Swapping side chains on a minibinder for a flavin reductase family protein

The surface we are looking at belongs to a flavin reductase family protein from a Spirochaetota bacterium. It combined a helical face, a short stretch of strand and several loops, with arginines and lysines scattered among aromatic and small residues. A 76-residue helical minibinder covered it, largely with the loop between its first two helices. Every structure and every change in binding here was computed, and none was measured.

The target sequence: MARISIDPFETIPELLTRLRNPGLLLTCGKEGNPITIGWATLGVVWGKPIFTVLVRPSRYSFGLLRENGDFSVSVPAAGDKKMAKAVAWCGTNSGRDGDKYKGAGITKGDGIIIDTPYVAECPIHYECRRVNSNHVLDAEMDDEIRSRYYKEGDLHQVWWGEILGTWKTR

The starting binder: SSAFENILELGMELMFAGDEPFSEEFVASLLEDHLEENGIDVSGREDVSREEAEEILRSMFEDLNIDFDKLYEKIQ

A model of the two together, with the target as the first chain:
Amino acid sequence: MARISIDPFETIPELLTRLRNPGLLLTCGKEGNPITIGWATLGVVWGKPIFTVLVRPSRYSFGLLRENGDFSVSVPAAGDKKMAKAVAWCGTNSGRDGDKYKGAGITKGDGIIIDTPYVAECPIHYECRRVNSNHVLDAEMDDEIRSRYYKEGDLHQVWWGEILGTWKTR
Amino acid sequence: SSAFENILELGMELMFAGDEPFSEEFVASLLEDHLEENGIDVSGREDVSREEAEEILRSMFEDLNIDFDKLYEKIQ
Repeated sequence: MARISIDPFETIPELLTRLRNPGLLLTCGKEGNPITIGWATLGVVWGKPIFTVLVRPSRYSFGLLRENGDFSVSVPAAGDKKMAKAVAWCGTNSGRDGDKYKGAGITKGDGIIIDTPYVAECPIHYECRRVNSNHVLDAEMDDEIRSRYYKEGDLHQVWWGEILGTWKTR
Repeated sequence: SSAFENILELGMELMFAGDEPFSEEFVASLLEDHLEENGIDVSGREDVSREEAEEILRSMFEDLNIDFDKLYEKIQ
């Protein structure tokens, strides 16, 4: 185990850069189901460090999060082309259809605080526990956003995860 | 728009048809890497045929282990 504990806000600039390219890997469930996310926020809400992620009701991970509100977020290294391929793959293939670890060529890391695994090839990961959730509101949404992302409904559920710990490889 | 931008637009449609939207920045970086790796230079071109754009993206998706035909069918 070569990971050290770090302040969850120390790595925000790197995390947000990786969020745009290639995206991050959100893992849900005790056995792990990694999906690619490109939309997230981090901050302080309810006096807690919060990692907010969005998951559509149609996604397999939605059910996993409803059953168990623990999740991990793994941050790929800058310039890691193998992880970029894995991120592209995890964003286009469903866990319903097979073992995503084999398909993406990635490895489970055992969670340190939570039972949900992280992606071992990512140098930084967050472990989170849901403290609240809600869905985005159609009635208050800008028309451009609605027409581009929600033309057929399936409005994202917003998951507010308390950051229980953040770790990086040495 | 340029030929690169036309290929990118189709790529964005295909990778947006999956479960999670990808950023334009990421899709562009995948396309740039693929063109460079295969020695394909489109920098001086204003446009590209739909067939050529599809061939380039099909090759890119093959390298990513992503089923081009499955995603292409969804945007038909």

Each mutant carried one swap and was compared with the current lead, at first the starting binder.

Mutant 1. We began with Ile66Arg, in a binder loop where isoleucine rested against the target's Ala88 and Thr92. The swap was predicted to leave a weaker binder, and it was dropped. Arginine kept only Thr92, and the binder shifted, separating its Pro21 from the target's Trp39. A long, charged side chain probably suited this small, mostly nonpolar patch poorly.

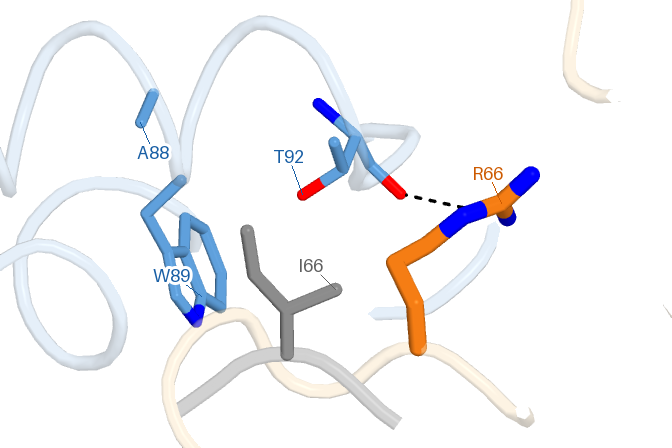
Ile66Arg beside the target's Ala88, Trp89 and Thr92, with the old side chain in gray, the new one in orange and target residues in blue. Each close-up shows one of several predicted models, with close polar atoms joined by dashes; some don't hold up in repeat predictions, and the text doesn't count them.

Mutant 2. Leu30Tyr changed a residue in the binder's second helix that only grazed the target's Ala88. Binding-wise, the variant was predicted to be severely impaired, and it was discarded. Tyrosine merely brushed the target's Lys85, while the binder's Phe16 lost Tyr149 and its Phe26 lost Ala84. The bulky ring may have disturbed how the binder's helices sat together.

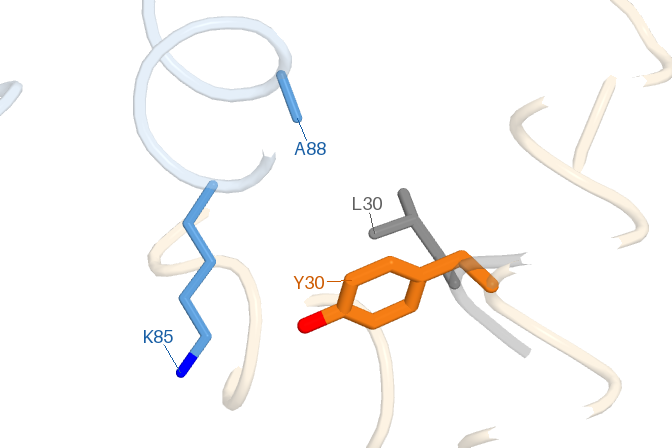
Leu30Tyr with the target's Lys85 and Ala88.

Mutant 3. Pro21Asp fell in the binder's first loop, where proline leaned on the target's Trp39. The model classed it as affinity-enhancing, and it became the current lead. Aspartate kept Trp39 and added a salt bridge to Arg56, a hydrogen bond to His156 and a backbone hydrogen bond with Gly38. It likely helped by supplying both a negative charge and the backbone NH that proline lacks.

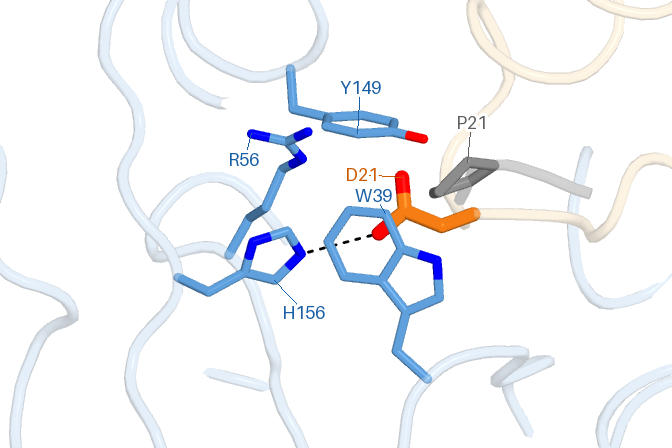
Pro21Asp with the target's Trp39, Arg56, Tyr149 and His156.

Mutant 4. Asn6Gln lengthened a first-helix residue that had no lasting contact with the target. According to the structural model, binding was essentially unaffected, so the lead stood. Glutamine made no lasting contact either, which presumably explained the indifference.

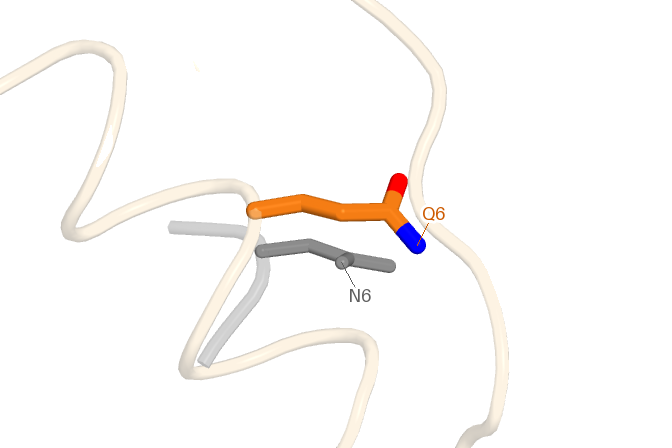
Asn6Gln, with no target residue near enough to be drawn.

Mutant 5. Glu20Gly removed a loop side chain from a residue that lay against the target's Ile35, Thr36 and Gly91 and shared a backbone hydrogen bond with Gly91. The swap gave a stronger predicted binder, which took over as the current lead. Glycine kept only that hydrogen bond. However, the binder's Asp21 gained a backbone bond with the target's Thr36, and its Phe16 reached Trp39 and bonded through its backbone to Arg59. Glycine's small size and flexibility probably let the loop settle closer.

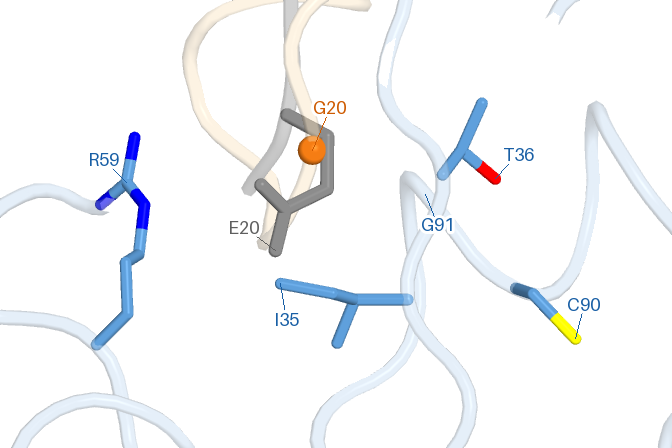
Glu20Gly with the target's Ile35, Thr36, Arg59, Cys90 and Gly91.

Mutant 6. Phe26Leu replaced a second-helix ring that touched the target's Asn21, Pro22, Ala84 and Ala88. Predicted binding was impaired, and phenylalanine stayed. Leucine reached only Pro22, and the binder's Phe16 lost its bond to Arg59. The smaller side chain seemed unable to span the patch.

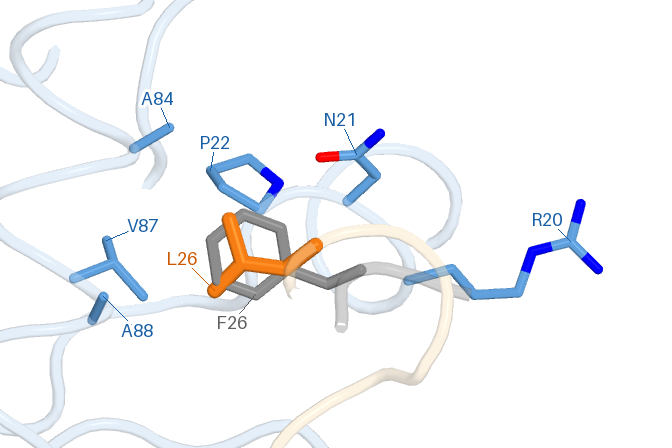
Phe26Leu with the target's Arg20, Asn21, Pro22, Ala84, Val87 and Ala88.

Mutant 7. Ala17Trp enlarged a first-helix residue that made only glancing contact with the target's Arg59. It came out as affinity-preserving in the prediction and was not adopted. Tryptophan just skimmed the target's Glu152. Elsewhere, the binder's Asp19 gained a salt bridge to Lys100 while its Phe16 lost Trp39, so gains and losses may have cancelled.

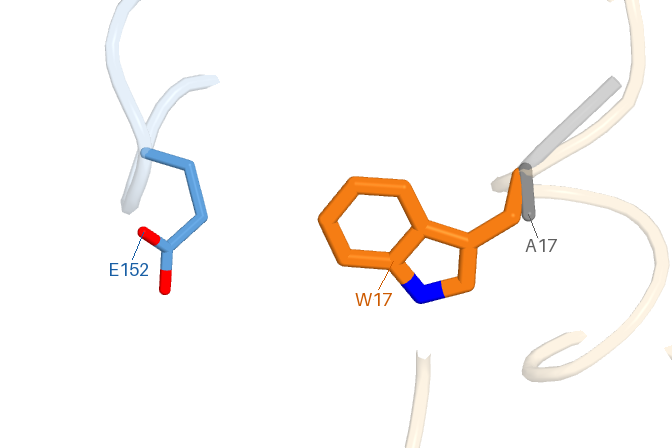
Ala17Trp with the target's Glu152.

Mutant 8. Asp21Asn neutralized the loop aspartate, which in the current lead touched the target's Trp39, hydrogen-bonded to His156 and made backbone bonds with Thr36 and Gly38. According to the model, binding decreased, and aspartate was retained. Asparagine kept all those contacts and even added a hydrogen bond to the backbone of the target's Leu54. The contacts therefore did not explain the loss; a plausible cause was the missing negative charge near the target's Arg56.

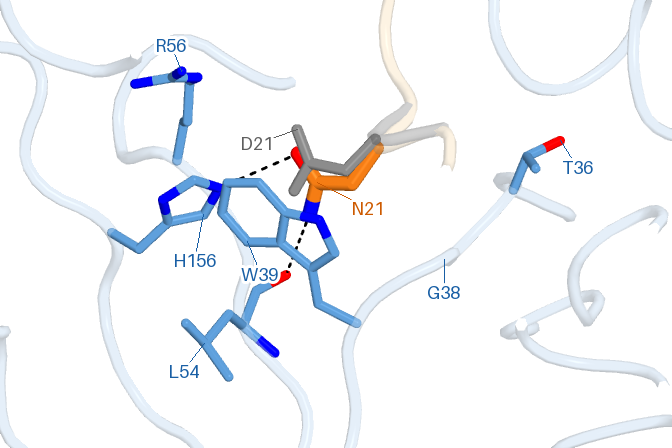
Asp21Asn with the target's Thr36, Gly38, Trp39, Leu54, Arg56 and His156.

Mutant 9. Leu71Phe altered a residue in the binder's fourth helix that sat against the target's Thr92. The swap left a binder predicted to be weaker, and it was set aside. Phenylalanine still touched Thr92, and the binder's Leu64 gained Ala88, so no lost contact accounted for the result. Perhaps a flat, rigid ring fitted less comfortably than leucine.

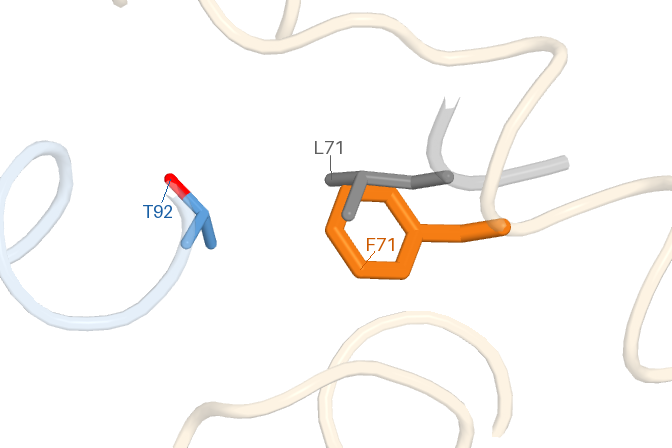
Leu71Phe with the target's Thr92.

Mutant 10. Leu30Ala returned to the second-helix leucine at the fringe of the target's Ala88. In modelled binding, this variant was impaired, and the lead was unchanged. Alanine had no lasting target contact; the binder's Phe26 lost Ala84, and its Asn65 lost a backbone bond to Trp89. Since both tyrosine and alanine cost Phe26 the same contact, leucine was probably the right size to support the interface from behind.

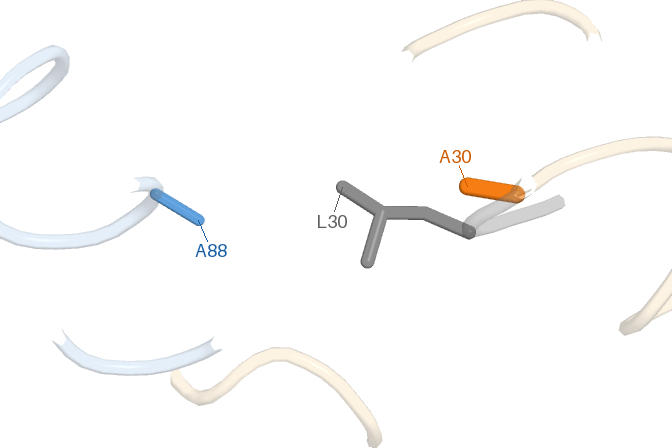
Leu30Ala with the target's Ala88.

Mutant 11. Phe16Met exchanged a first-helix residue that nestled against the target's Trp39 and Tyr149, with its backbone bonded to Arg59. The prediction marked it as affinity-enhancing, and it became the current lead. Methionine had exactly the same partners, so the contacts gave no explanation. Its flexible, sulfur-containing chain may have fitted the two aromatic rings more snugly.

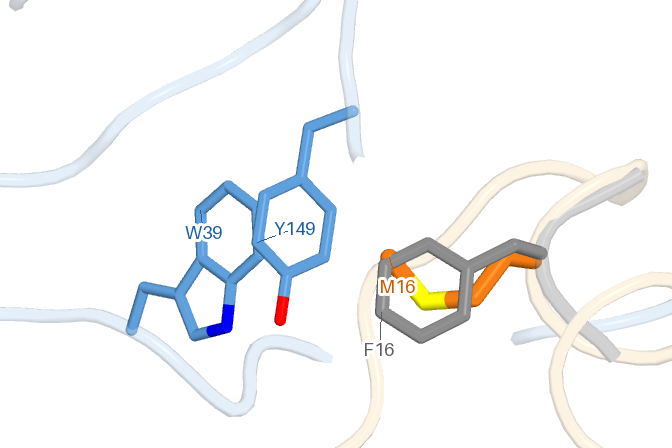
Phe16Met with the target's Trp39 and Tyr149.

Mutant 12. Asp63Glu extended an acidic residue in the binder's third helix that hardly reached the target's Lys85. The structural model showed no real effect on binding, and aspartate stayed. Glutamate made a hydrogen bond to Lys85 through its backbone, but this peripheral link apparently added little.

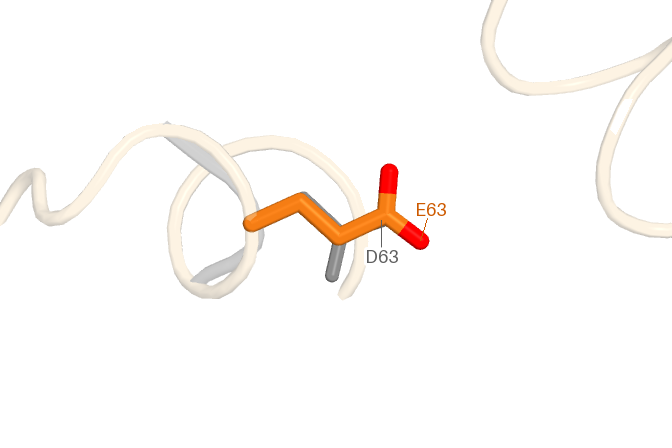
Asp63Glu, with no target residue close enough to be drawn.

Mutant 13. Leu71His revisited the fourth-helix leucine lying on the target's Thr92. This swap produced a weaker predicted binder and was not kept. Histidine held the contact and added a hydrogen bond to the Thr92 backbone. Together with the phenylalanine result, this suggested that the position preferred an aliphatic side chain to a ring, even one offering a hydrogen bond.

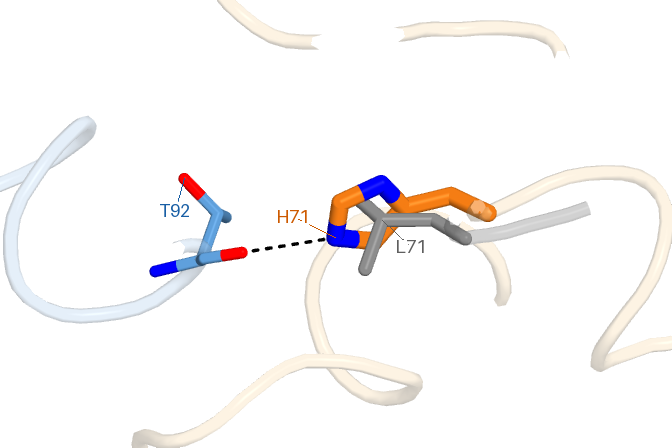
Leu71His with the target's Thr92.

Mutant 14. Ser23Pro changed a loop serine that touched the target's Arg20 and hydrogen-bonded to its backbone. Binding-wise, the variant was predicted to be about unchanged, so serine remained. Proline gave up the hydrogen bond but pressed against the target's Arg20, Gly23 and Gly38, which may have been an even trade.

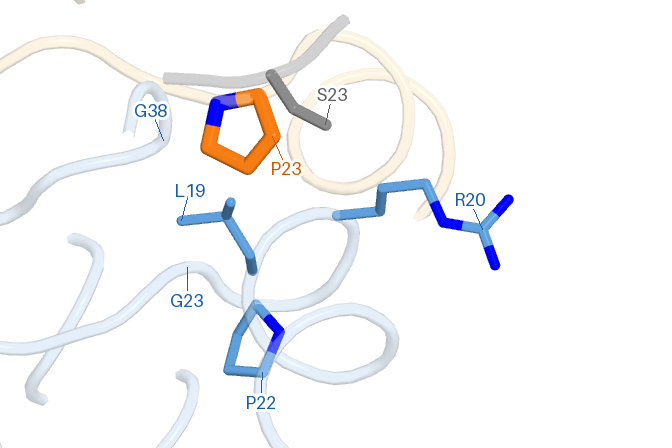
Ser23Pro with the target's Leu19, Arg20, Pro22, Gly23 and Gly38.

Mutant 15. Glu25Gln took the charge off a second-helix residue that formed a salt bridge with the target's Arg20. The model rated it affinity-preserving, and the lead stood. Glutamine lay against Arg20 and hydrogen-bonded to it, so a neutral polar partner seemed sufficient here.

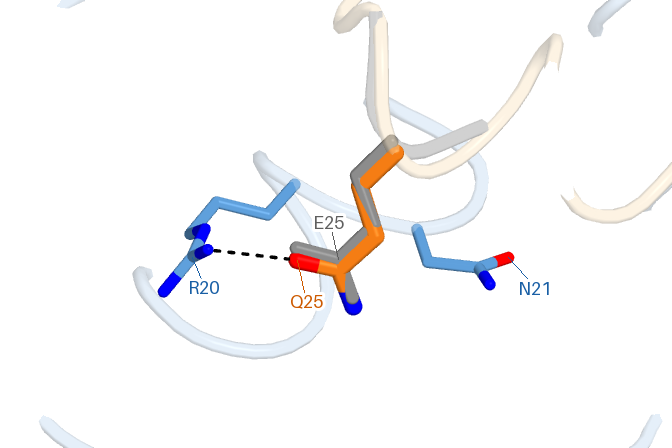
Glu25Gln with the target's Arg20 and Asn21.

Mutant 16. Asp21Glu lengthened the loop aspartate that engaged the target's Thr36, Gly38, Trp39 and His156. According to the model, binding was largely unaffected, and aspartate was kept. Glutamate preserved all four contacts, although the binder's Met16 lost its bond to Arg59 and its Glu24 lost a salt bridge to Arg148. Set beside the asparagine result, this suggested that charge mattered more than length.

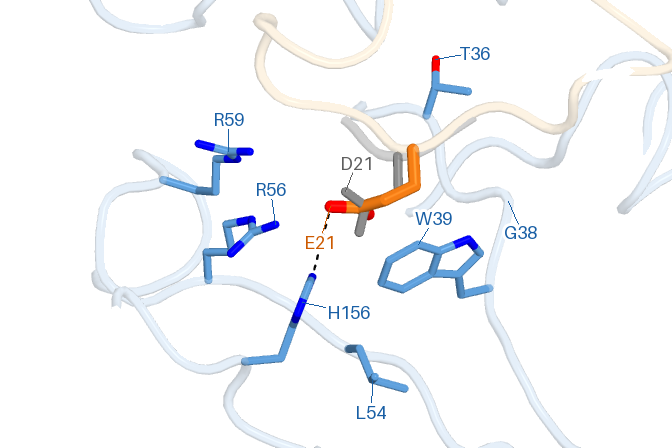
Asp21Glu with the target's Thr36, Gly38, Trp39, Arg56, Arg59 and His156.

Mutant 17. Lys70Thr replaced a fourth-helix lysine that formed a salt bridge with the target's Asp97. The swap left an about equally good binder in the prediction, and it was not carried forward. Threonine made no persistent target contact, so the bridge had probably contributed little, as is common for exposed ion pairs.

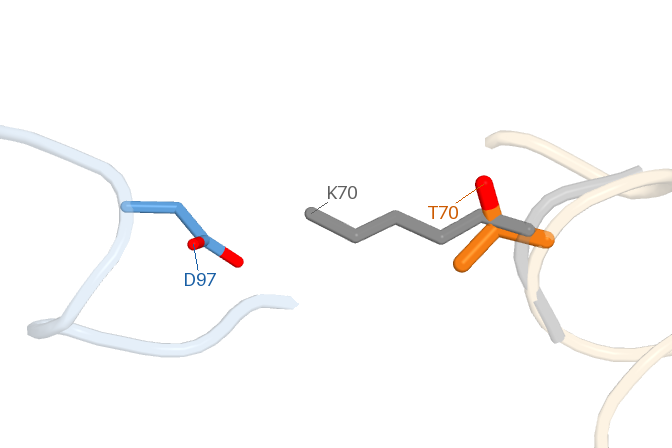
Lys70Thr with the target's Asp97.

The best design overall was mutant 11, which carried Pro21Asp, Glu20Gly and Phe16Met. It was predicted to bind far better than the starting binder, and the model was confident in its interface.

The final binder: SSAFENILELGMELMMAGDGDFSEEFVASLLEDHLEENGIDVSGREDVSREEAEEILRSMFEDLNIDFDKLYEKIQ

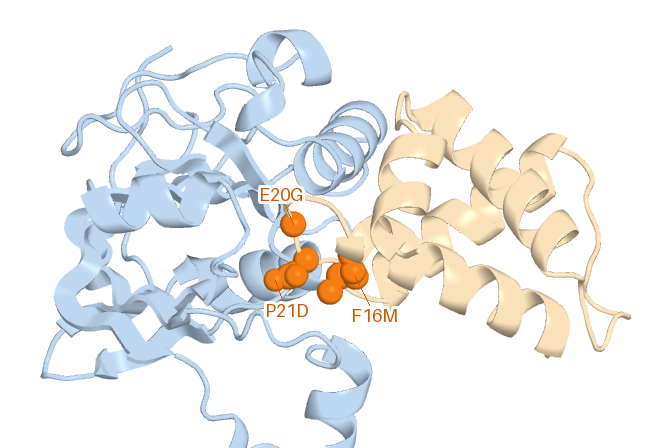
The whole final complex, with the target in pale blue, the binder in pale orange and the side chains that differ from the start as orange spheres.

So what did this target want from a binder? Above all, the predictions favored a first loop able to hydrogen-bond to the target's backbone at Thr36, Gly38 and Gly91. That meant glycine at binder position 20 and an acidic residue at 21, beside the target's Trp39, Arg56 and His156. At binder position 16, they preferred methionine to phenylalanine against the target's Trp39 and Tyr149.

On the target's helical face, the predictions favored well-sized hydrophobic side chains: the binder's Phe26 across Pro22, Ala84 and Ala88, its Ile66 on Ala88 and Thr92, its Leu71 on Thr92, and its Leu30 in support. The binder's Phe22 also lay against Thr36, Ala88, Gly91 and Thr92, though it was never varied. Binder positions 6, 17, 23, 25, 63 and 70 tolerated the swaps tried, without predicted gain.

The predictions argued against proline or asparagine at binder position 21, shrinking Phe26 to leucine, arginine at 66, rings at 71, and alanine or especially tyrosine at 30. An extra hydrogen bond did not by itself improve predicted binding; fit and well-placed charge appeared to count for more.